# Designing a Minibinder Against a GspG C-Terminal Domain

The target is a Type II secretion system protein GspG C-terminal domain-containing protein from Woeseia.

Target sequence: MLNHRVVSRIVAIGFGLLLAMYSYQRITDPLPKEQRRQEEQVVMAAREILLSYVGRERTVDLVDPVAPDRKVGKVYIYPTDDGWQVSGHYRRDNEMRWHPWLMTLNKQHGLIALDVQDSSPDLVSIAAVDPVFTTK

Starting minibinder: RRYLEGISEEKQDSLIFYFWIRYRQFLPYLRQQGADPDAPFESEEEVREELEEFMEFIAPDRDEILEIYDISEEELEEVKALFEEEFFEEVGSR

Predicted structure:
């Protein structure tokens, strides 16, 4: 009966506090250390998968997902009920443009879906035959 | 899609795509908080409230977005406004 969208007001009030508390727990609680290790494994899997699609013909720059000093192209990791969502940016060697991407992985780090914003003909061709890969 | 003058179309496409992928990450976040993001909206005001919550969700991205896309704060706000128009068309029609 109660519309979940009404809950949005409550979520909005607590949103900043939850983000701050979440970050705080990562510093002071052993559970965040285990989550960090888990996230590193997810990012390594995501990087390998991404390169197998976008790095076939040309070298690409990725943001190192475990290098906290990187200023550009951070990787974002969110756990889901069924696995992980990972996003970031990549750039082809010697190009100025960064391309955003979103990857959905299962709990075993297998690819469920990869979406990129990149109209390169080689990627369009891959998307035409591989249902988990979408380009725009 | 409507494009703003003064910002390349490719840059606008990439940034709007980025906002949409972050919205997809926002939905599982809402589920973890006990909300049901699949439930239909009851009003335009509920759509506005969700958009506002989403904008708060991505607010920490700001400095990185300015650097990655090489845009000014003013340009970012203009592209945000363009995204908001799409949001109302896409999400508000559910």
């Amino acid at each position: 009966m109660l519309n979940h969208r009404v809950v949005s007001r409550i979520v909005a009030i607590g949103f900043g506090l939850l983000l701050a508390m979440y970050s705080y727990q990562r510093i002071t609680d052993p559970l965040p250390k285990e989550q960090r290790r888990q996230e590193e494994q997810v990012v390594m899997a995501a990087r390998e998968i991404l390169l197998s699609y976008v790095g076939r013909e040309r070298t690409v720059d990725l943001v190192d997902p475990v290098a906290p000093d990187r200023k550009v192209g951070k990787v974002y990791i969110y756990p889901t009920d069924d696995g992980w969502q990972v996003s970031g940016h990549y750039r082809r060697d010697n190009e100025m443009r960064w391309h955003p991407w979103l990857m959905t992985l299962n709990k075993q780090h297998g690819l469920i879906a990869l979406d990129v914003q990149d109209s390169s003909p080689d990627l369009v061709s891959i998307a035409a035959v591989d249902p988990v890969f979408t380009t725009k | 899609r409507r494009y703003l003058e003064g910002i390349s179309e490719e840059k606008q496409d990439s940034l709007i795509f980025y906002f949409w992928i972050r919205y997809r990450q926002f939905l599982p976040y809402l589920r973890q908080q006990g909300a049901d993001p699949d439930a239909p909206f009851e009003s335009e005001e509920e759509v506005r409230e969700e958009l506002e919550e989403f904008m708060e969700f991505i607010a920490p991205d700001r400095d990185e977005i300015l650097e990655i896309y090489d845009i000014s704060e003013e340009e970012l706000e203009e592209v945000k406004a363009l995204f908001e128009e799409e949001f109302f068309e896409e999400v508000g029609s559910r």

Every structure here is a computed model, and every ranking comes from a model's score of the predicted interface; nothing was measured in a laboratory.

## F17 on helix 1 and I68 on helix 2

The first mutant carried F17R/Q33H, and it ranked far lower than the starting design, which therefore remained the current lead. In that lead, binder F17 sat on helix 1 against target P100, D115, V116, Q117 and K136, while binder Q33 had no steady partner. The mutant's predicted placement was too uncertain for its new contacts to be read. A likely factor is that arginine swaps a greasy aromatic ring for a positive charge close to target K136, which is also positive, though Q33H came along with it.

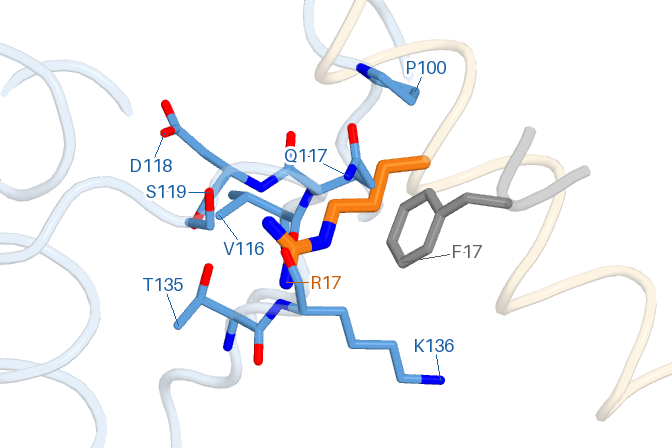
Binder F17R, with the old side chain gray, the new one orange and target residues including P100, V116, Q117 and K136 blue; the mutant is laid onto the earlier design's pose. These views use one predicted model apiece and draw its polar contacts as dashes; a bond that most other predictions lack is treated as absent in the text.

Next came I68A, tested alone, and it ranked level with the current lead, so it was not carried forward. Binder I68, near the end of helix 2, packed against target V72, G73, H89 and W98. Alanine kept only a faint touch on W98. Losing that much contact at so little predicted cost suggests that the isoleucine's bulk was not essential here.

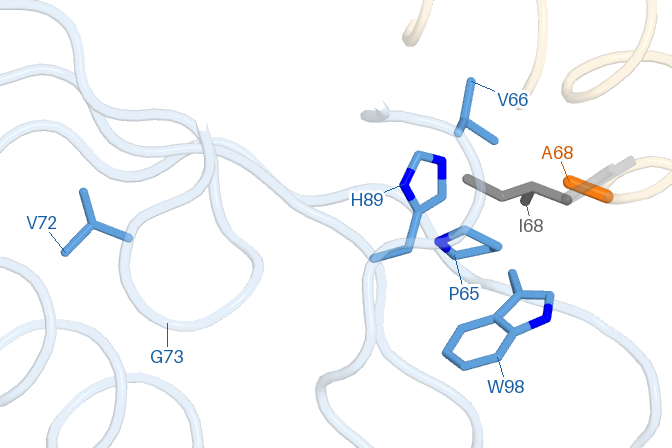
Binder I68A beside target residues V72, G73, H89 and W98.

## S14 and the loop between the helices

The triple mutant S14G/R31N/Q32G ranked far lower, and the lead stayed unchanged. Binder S14, on helix 1, had hydrogen-bonded to target R97 and Q117 and rested against P100. Binder R31 made only slight contact with target D81, and binder Q32 had no steady partner. The mutant's pose could not be trusted in detail. Glycine has no side chain with which to replace serine's hydrogen bonds, which may have contributed, but the three mutations were never separated.

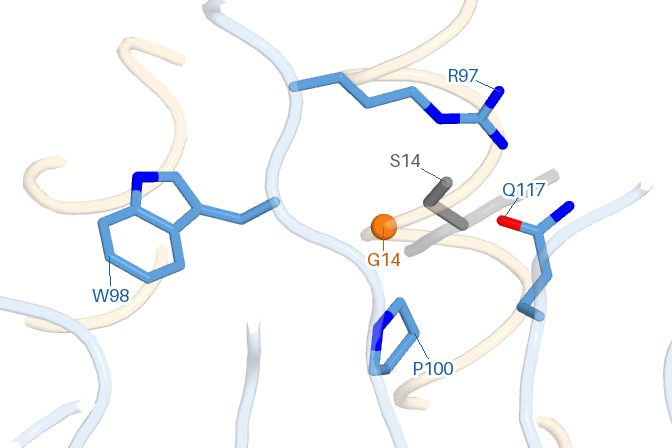
Binder S14G, laid onto the earlier design's pose, near target residues R97, P100 and Q117.

D38E, a single mutation in the loop joining helices 1 and 2, ranked about even with the current lead and was left behind. Both the aspartate and the glutamate only grazed target R5. Elsewhere, binder R22 gained a hydrogen bond to target Y78. The two acids carry the same charge and differ by little in length, which fits the flat result.

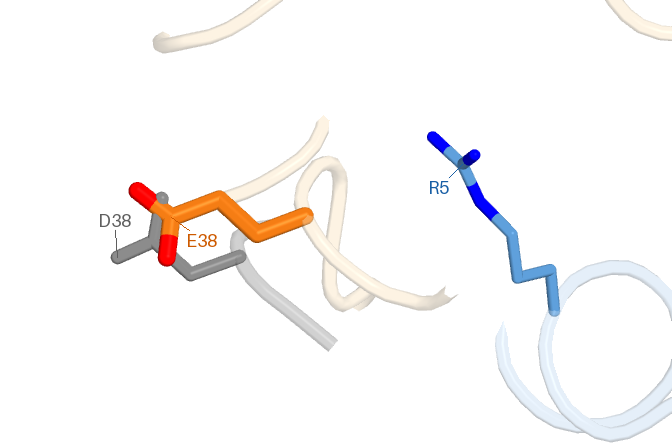
Binder D38E near target residue R5.

## Positions 33 and 49, then the charged face of helix 1

The double mutant Q33L/E49Q ranked higher, and both mutations were carried into a new current lead. Binder position 33, near the end of helix 1, had no steady contact before or after. On helix 2, binder E49 had formed a salt bridge with target R9, and Q49 gave that up. The whole binder also shifted: S14 lost its packing on target P100, and the backbones of P37 and A39 lost their hydrogen bonds to target R5. The listed contacts do not explain a gain, and the pair leaves open which mutation mattered.

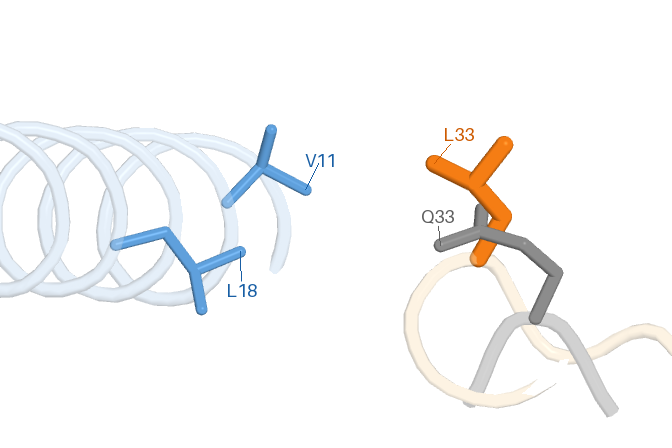
Binder Q33L near target residues V11 and L18.

E10M/R22H/R24Y, made on that new lead, ranked far lower and was dropped. All three positions lie on helix 1. Binder E10 had formed a salt bridge with target R97, R22 had packed on target Y76, and R24 had covered target L102 while pairing with the negative charge of D115. No dependable arrangement emerged for the mutant. Methionine and tyrosine cannot supply the lost charges at positions 10 and 24, a plausible part of the drop, but the blame cannot be divided among the three.

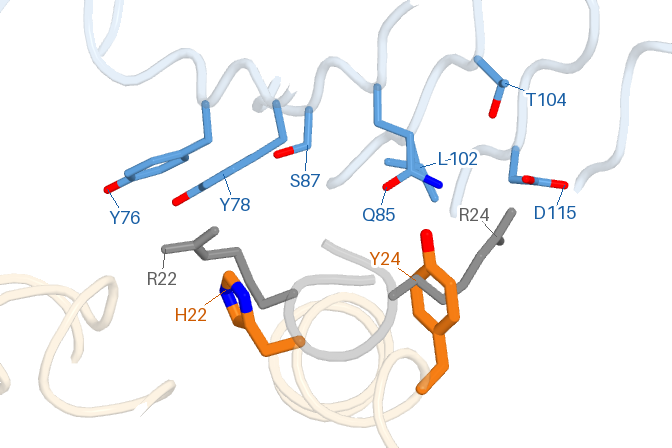
Binder R22H and R24Y, laid onto the earlier design's pose, near target residues Y76, Y78, L102 and D115.

## The P28 and Y29 stretch of helix 1

P28T/E67A/E74A ranked higher, and all three mutations joined the current lead. Binder P28 had made only light contact with target P79, T80 and Q85; T28 packed on Q85 and hydrogen-bonded to it. Binder E67, on helix 2, had brushed target V66, and A67 had no steady contact. Position 74, on helix 3, had none in either version. As the pose shifted, binder Y29 settled on target Y78, Q32 on P79 and L33 on A12. Threonine's hydroxyl offers a polar group that proline lacks, which may have helped, although the two alanines arrived with it.

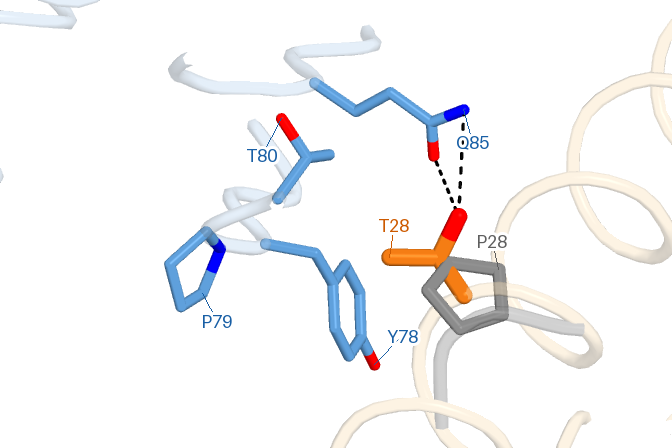
Binder P28T near target residues P79, T80 and Q85, with the old binder laid onto the new pose.

Y29V, a lone mutation at the neighboring position, also ranked higher and became the current lead. Both the tyrosine and the valine packed on target Y78. The surroundings changed more: binder R22 gained a hydrogen bond to Y78, while Q25 lost one to the backbone of target Y76, L33 left A12 and F57 left Y78. A smaller greasy side chain appears to be enough against this tyrosine, though the contact changes point both ways and do not fully account for the gain.

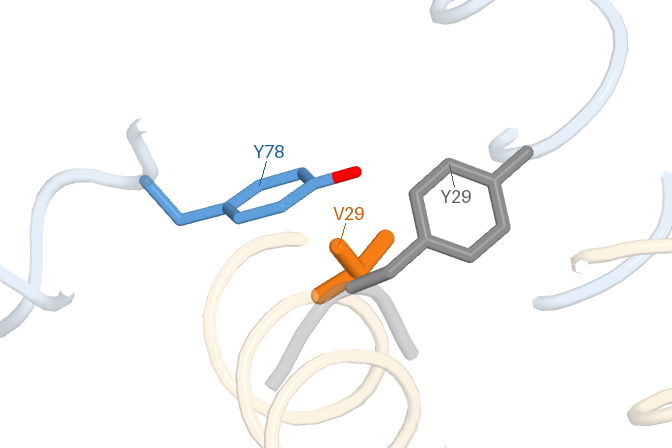
Binder Y29V against target residue Y78.

## The middle of helix 1: I21, R24 and Q25

I21G, again a single mutation, ranked far lower, leaving the lead as it was. Binder I21 had packed against target W101 and L102, and the glycine barely reached L102. Binder F57 picked up packing on target Y78, while Q32 lost its contact with P79. The simplest inference is that removing a greasy side chain left the hydrophobic pair W101 and L102 poorly covered.

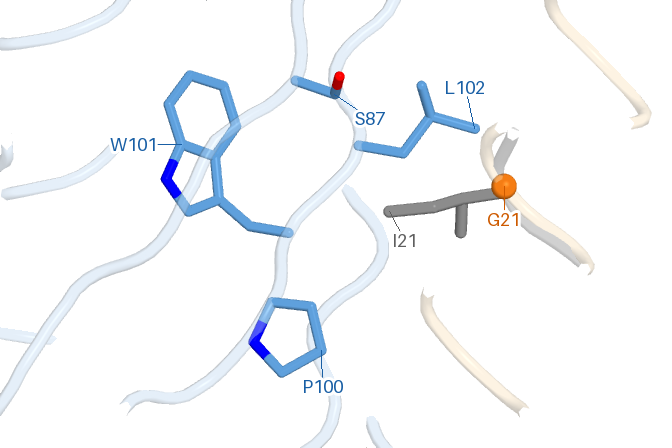
Binder I21G near target residues P100, W101 and L102.

R24N/Q25L ranked lower than the current lead and was not kept. Binder R24 had packed on target L102 and paired with D115; N24 kept the L102 contact and hydrogen-bonded to Q85, but lost the salt bridge. Binder Q25 had hydrogen-bonded to target S87 and packed on Y78 and L102; L25 packed on Y76, Y78 and Q85 instead. Several neighbors rearranged too, including D61, which gained a salt bridge with target K74. The new contacts evidently did not compensate, perhaps because neither replacement could restore the charge pairing with D115.

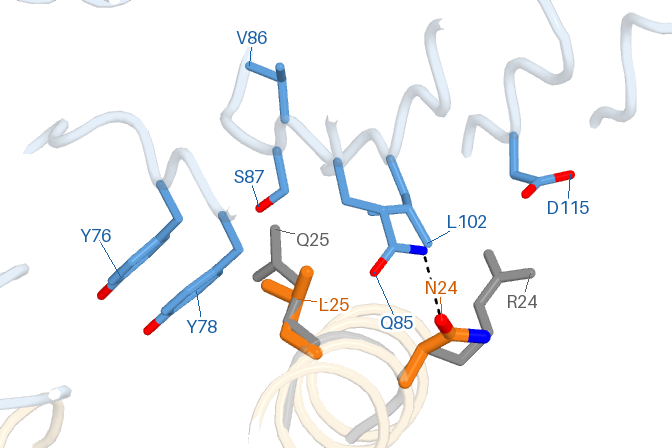
Binder R24N and Q25L near target residues Y78, Q85, S87, L102 and D115.

## Around target R97: E10 and S14

E10Y/Q32Y/D61F ranked far lower, so the lead held. Binder E10 had gripped target R97 with a salt bridge, side-chain packing and a backbone hydrogen bond. Binder Q32 had packed on target P79, and D61, on helix 2, had hydrogen-bonded to Y76. The mutant's modelled position was too unsure to show what replaced these contacts. Tyrosine has no negative charge to offer R97, one likely weakness, yet the other two mutations could have contributed as much.

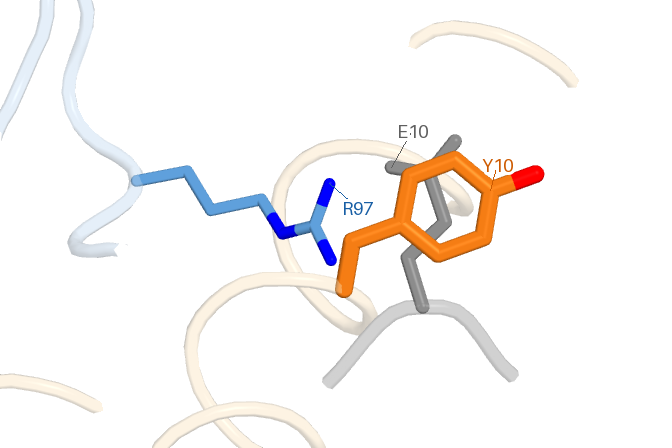
Binder E10Y, laid onto the earlier design's pose, near target residue R97.

S14E, tested alone, ranked lower, and serine stayed in the lead. Binder S14 had hydrogen-bonded to target R97 and Q117. E14 formed its own salt bridge with R97 and packed on P100 and Q117, but both serine hydrogen bonds disappeared, as did binder E10's salt bridge with R97. It seems that a second acid competed with E10 for the same arginine rather than adding to it.

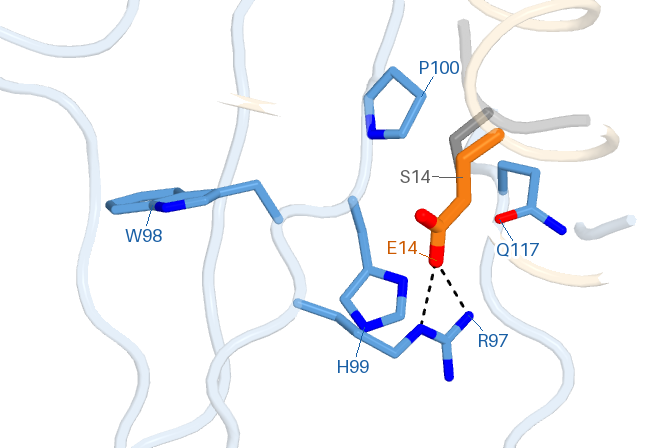
Binder S14E near target residues R97, P100 and Q117.

## From the end of helix 1 to R22

L33F/E42K ranked about the same as the current lead and was not adopted. Binder L33 had scarcely met target G16, whereas F33 packed on F15 and L19. In the loop, binder E42 had packed on and hydrogen-bonded to target N3, and K42 lost both contacts. Binder F57 gained packing on target Y78, while E64 and I68 each lost packing on G73. The added aromatic contact may have offset the losses, but the pair cannot show that.

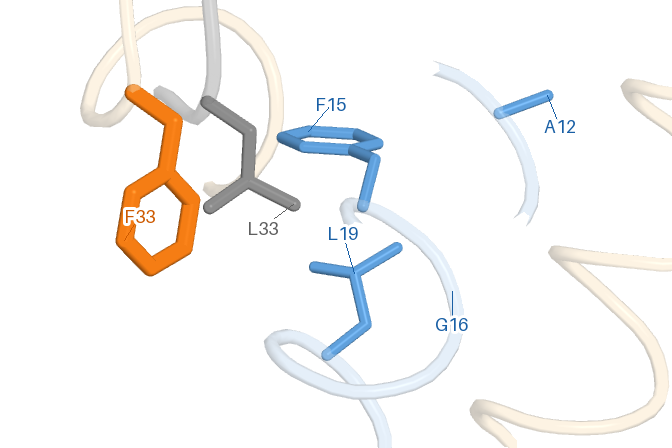
Binder L33F near target residues F15, G16 and L19.

R22Y, a single mutation farther back on helix 1, ranked far lower and was discarded. Binder R22 had packed on target Y76 and hydrogen-bonded to Y78. Y22 still packed on Y76 and hydrogen-bonded to it, but no longer bonded to Y78, and binder F57 gained contact with Y78. Losing arginine's length and positive charge may matter, but the modest change in contacts does not explain so large a drop.

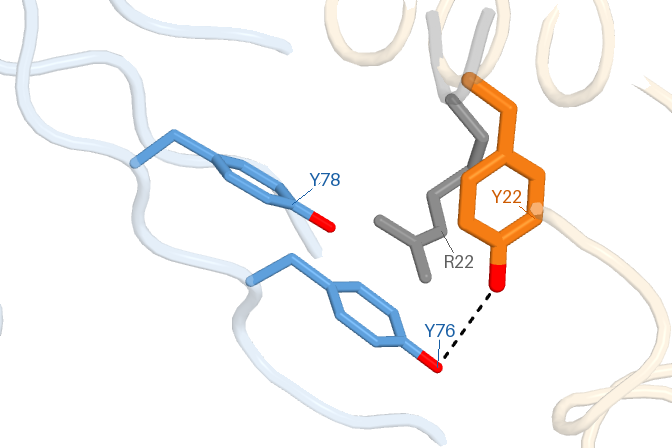
Binder R22Y near target residues Y76 and Y78.

## The target-facing side of helix 2

E46D/I68L/Y69L ranked far lower, and the lead was unchanged. Binder E46 had lightly touched target N3 and V6, and D46 had no steady contact. L68 kept the packing on V72, H89 and W98 but lost G73. Binder Y69 had hydrogen-bonded to target H89, while L69 only grazed W98; binder Q32 also came away from P79. A leucine side chain cannot form a hydrogen bond, so the loss at position 69 is a reasonable suspect, not an isolated cause.

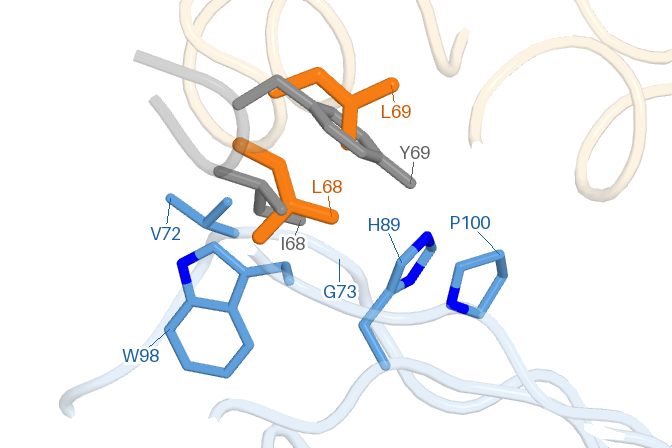
Binder I68L and Y69L near target residues V72, G73, H89 and W98.

Q49I/E53D, also on helix 2, ranked level with the current lead and was set aside. Binder Q49 had no steady contact, while I49 packed on target R9. At position 53, packing moved from target I13 to A12, and binder Q32 again lost P79. These small exchanges may simply have balanced out.

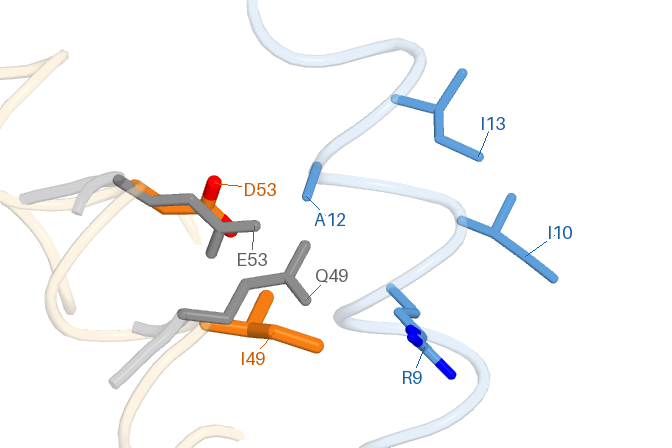
Binder Q49I and E53D near target residues R9, A12 and I13.

## S14, I68, R24 and Q25 with other side chains

S14N/I68L ranked lower than the current lead, which stood. N14 kept serine's hydrogen bonds to target R97 and Q117 and added packing on R97 and P100. L68 held on to H89 and W98 but lost V72 and G73, and binder E10 lost its salt bridge with R97. One possibility is that the larger asparagine disturbed E10's hold on R97, but the I68L change travelled with it.

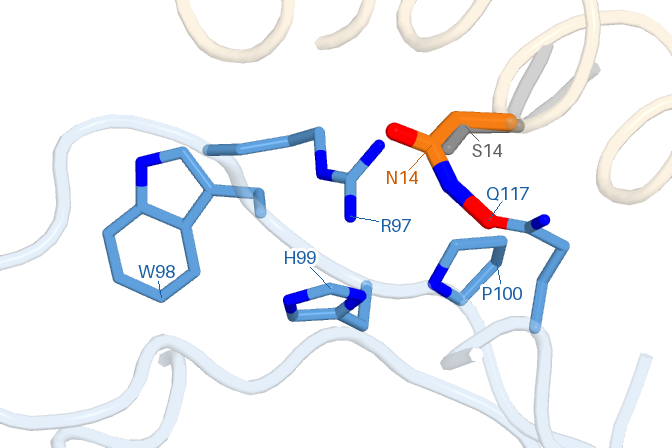
Binder S14N near target residues R97, P100 and Q117.

R24L/Q25T ranked far lower and was rejected. L24 still packed on target L102 but lost the salt bridge with D115. T25 kept Y78 but lost both its packing on L102 and the hydrogen bond to S87, while binder T28 gained packing on T80. Leucine's lack of charge probably hurt beside D115, although the threonine's share remains unknown.

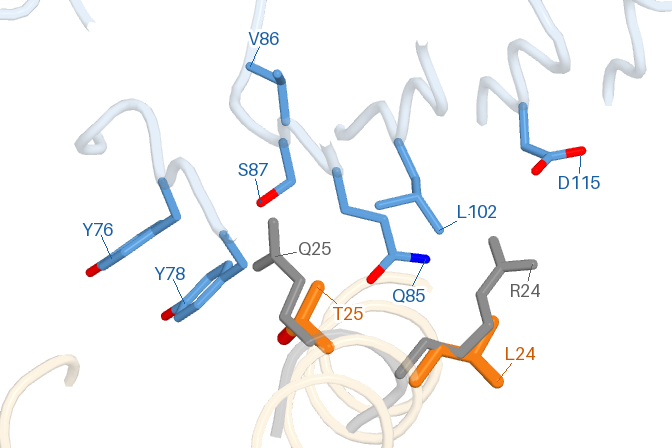
Binder R24L and Q25T near target residues Y78, S87, L102 and D115.

L30E/D36N ranked about the same as the current lead and was not taken up. Binder position 30 had no steady contact with either side chain, and position 36, in the loop, only skimmed target R5 both times. With so little contact at stake, a flat result is unsurprising.

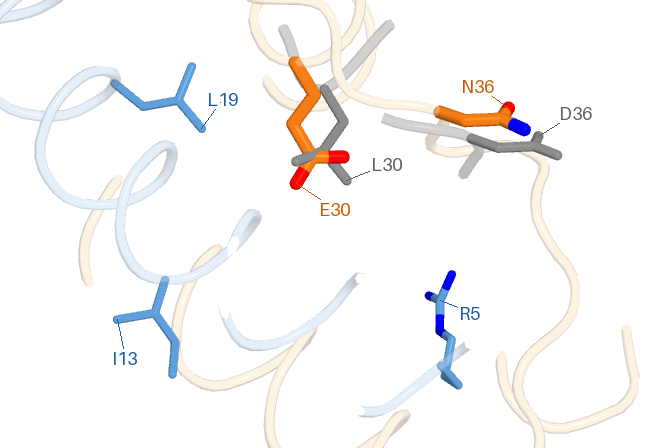
Binder L30E and D36N near target residues R5, I13 and L19.

## The final design

The best design overall was the Y29V mutant, which combines P28T, Y29V, Q33L, E49Q, E67A and E74A. It ranked far higher than the starting design, with a confidently predicted interface.

Final minibinder: RRYLEGISEEKQDSLIFYFWIRYRQFLTVLRQLGADPDAPFESEEEVRQELEEFMEFIAPDRDEILAIYDISEAELEEVKALFEEEFFEEVGSR

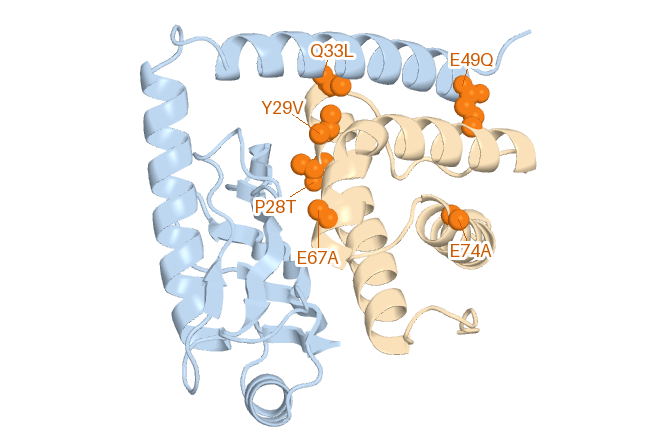
The whole final complex, with the target pale blue, the binder pale orange and the side chains that differ from the start shown as orange spheres.

## What this target wants from a binder

The predictions favor a helix 1 that alternates greasy and charged contacts. The clearest evidence is at I21, where a bulky hydrophobic side chain covers target W101 and L102, and its removal alone was predicted to be very costly. F17 probably plays a similar role near P100 and V116, where a positive charge beside K136 looks unwise, though it was tested only in company.

Position 14 favors something small and polar: glutamate alone ranked lower, even with its own salt bridge to R97. E10 looks like the better place for the acid that meets R97. R22 should stay arginine rather than tyrosine, even though the contacts do not fully say why. R24 and Q25 seem to work as a pair, one matching D115 and the other S87; every replacement lost those links and ranked lower, but always in combination.

Valine at 29 is favored against Y78, and threonine at 28 is a promising partner for Q85. On helix 2, Y69's hydrogen bond to H89 is worth keeping, with the caution that it was never tested alone, while I68 can apparently shrink to alanine at little cost.

Positions 30, 33, 36, 38, 42, 49 and 53 tolerated at least one change, so they offer room to adjust other properties. The main things to avoid are stripping greasy cover from W101 and L102, removing the charges that face R97 and D115, and crowding a second acid against R97.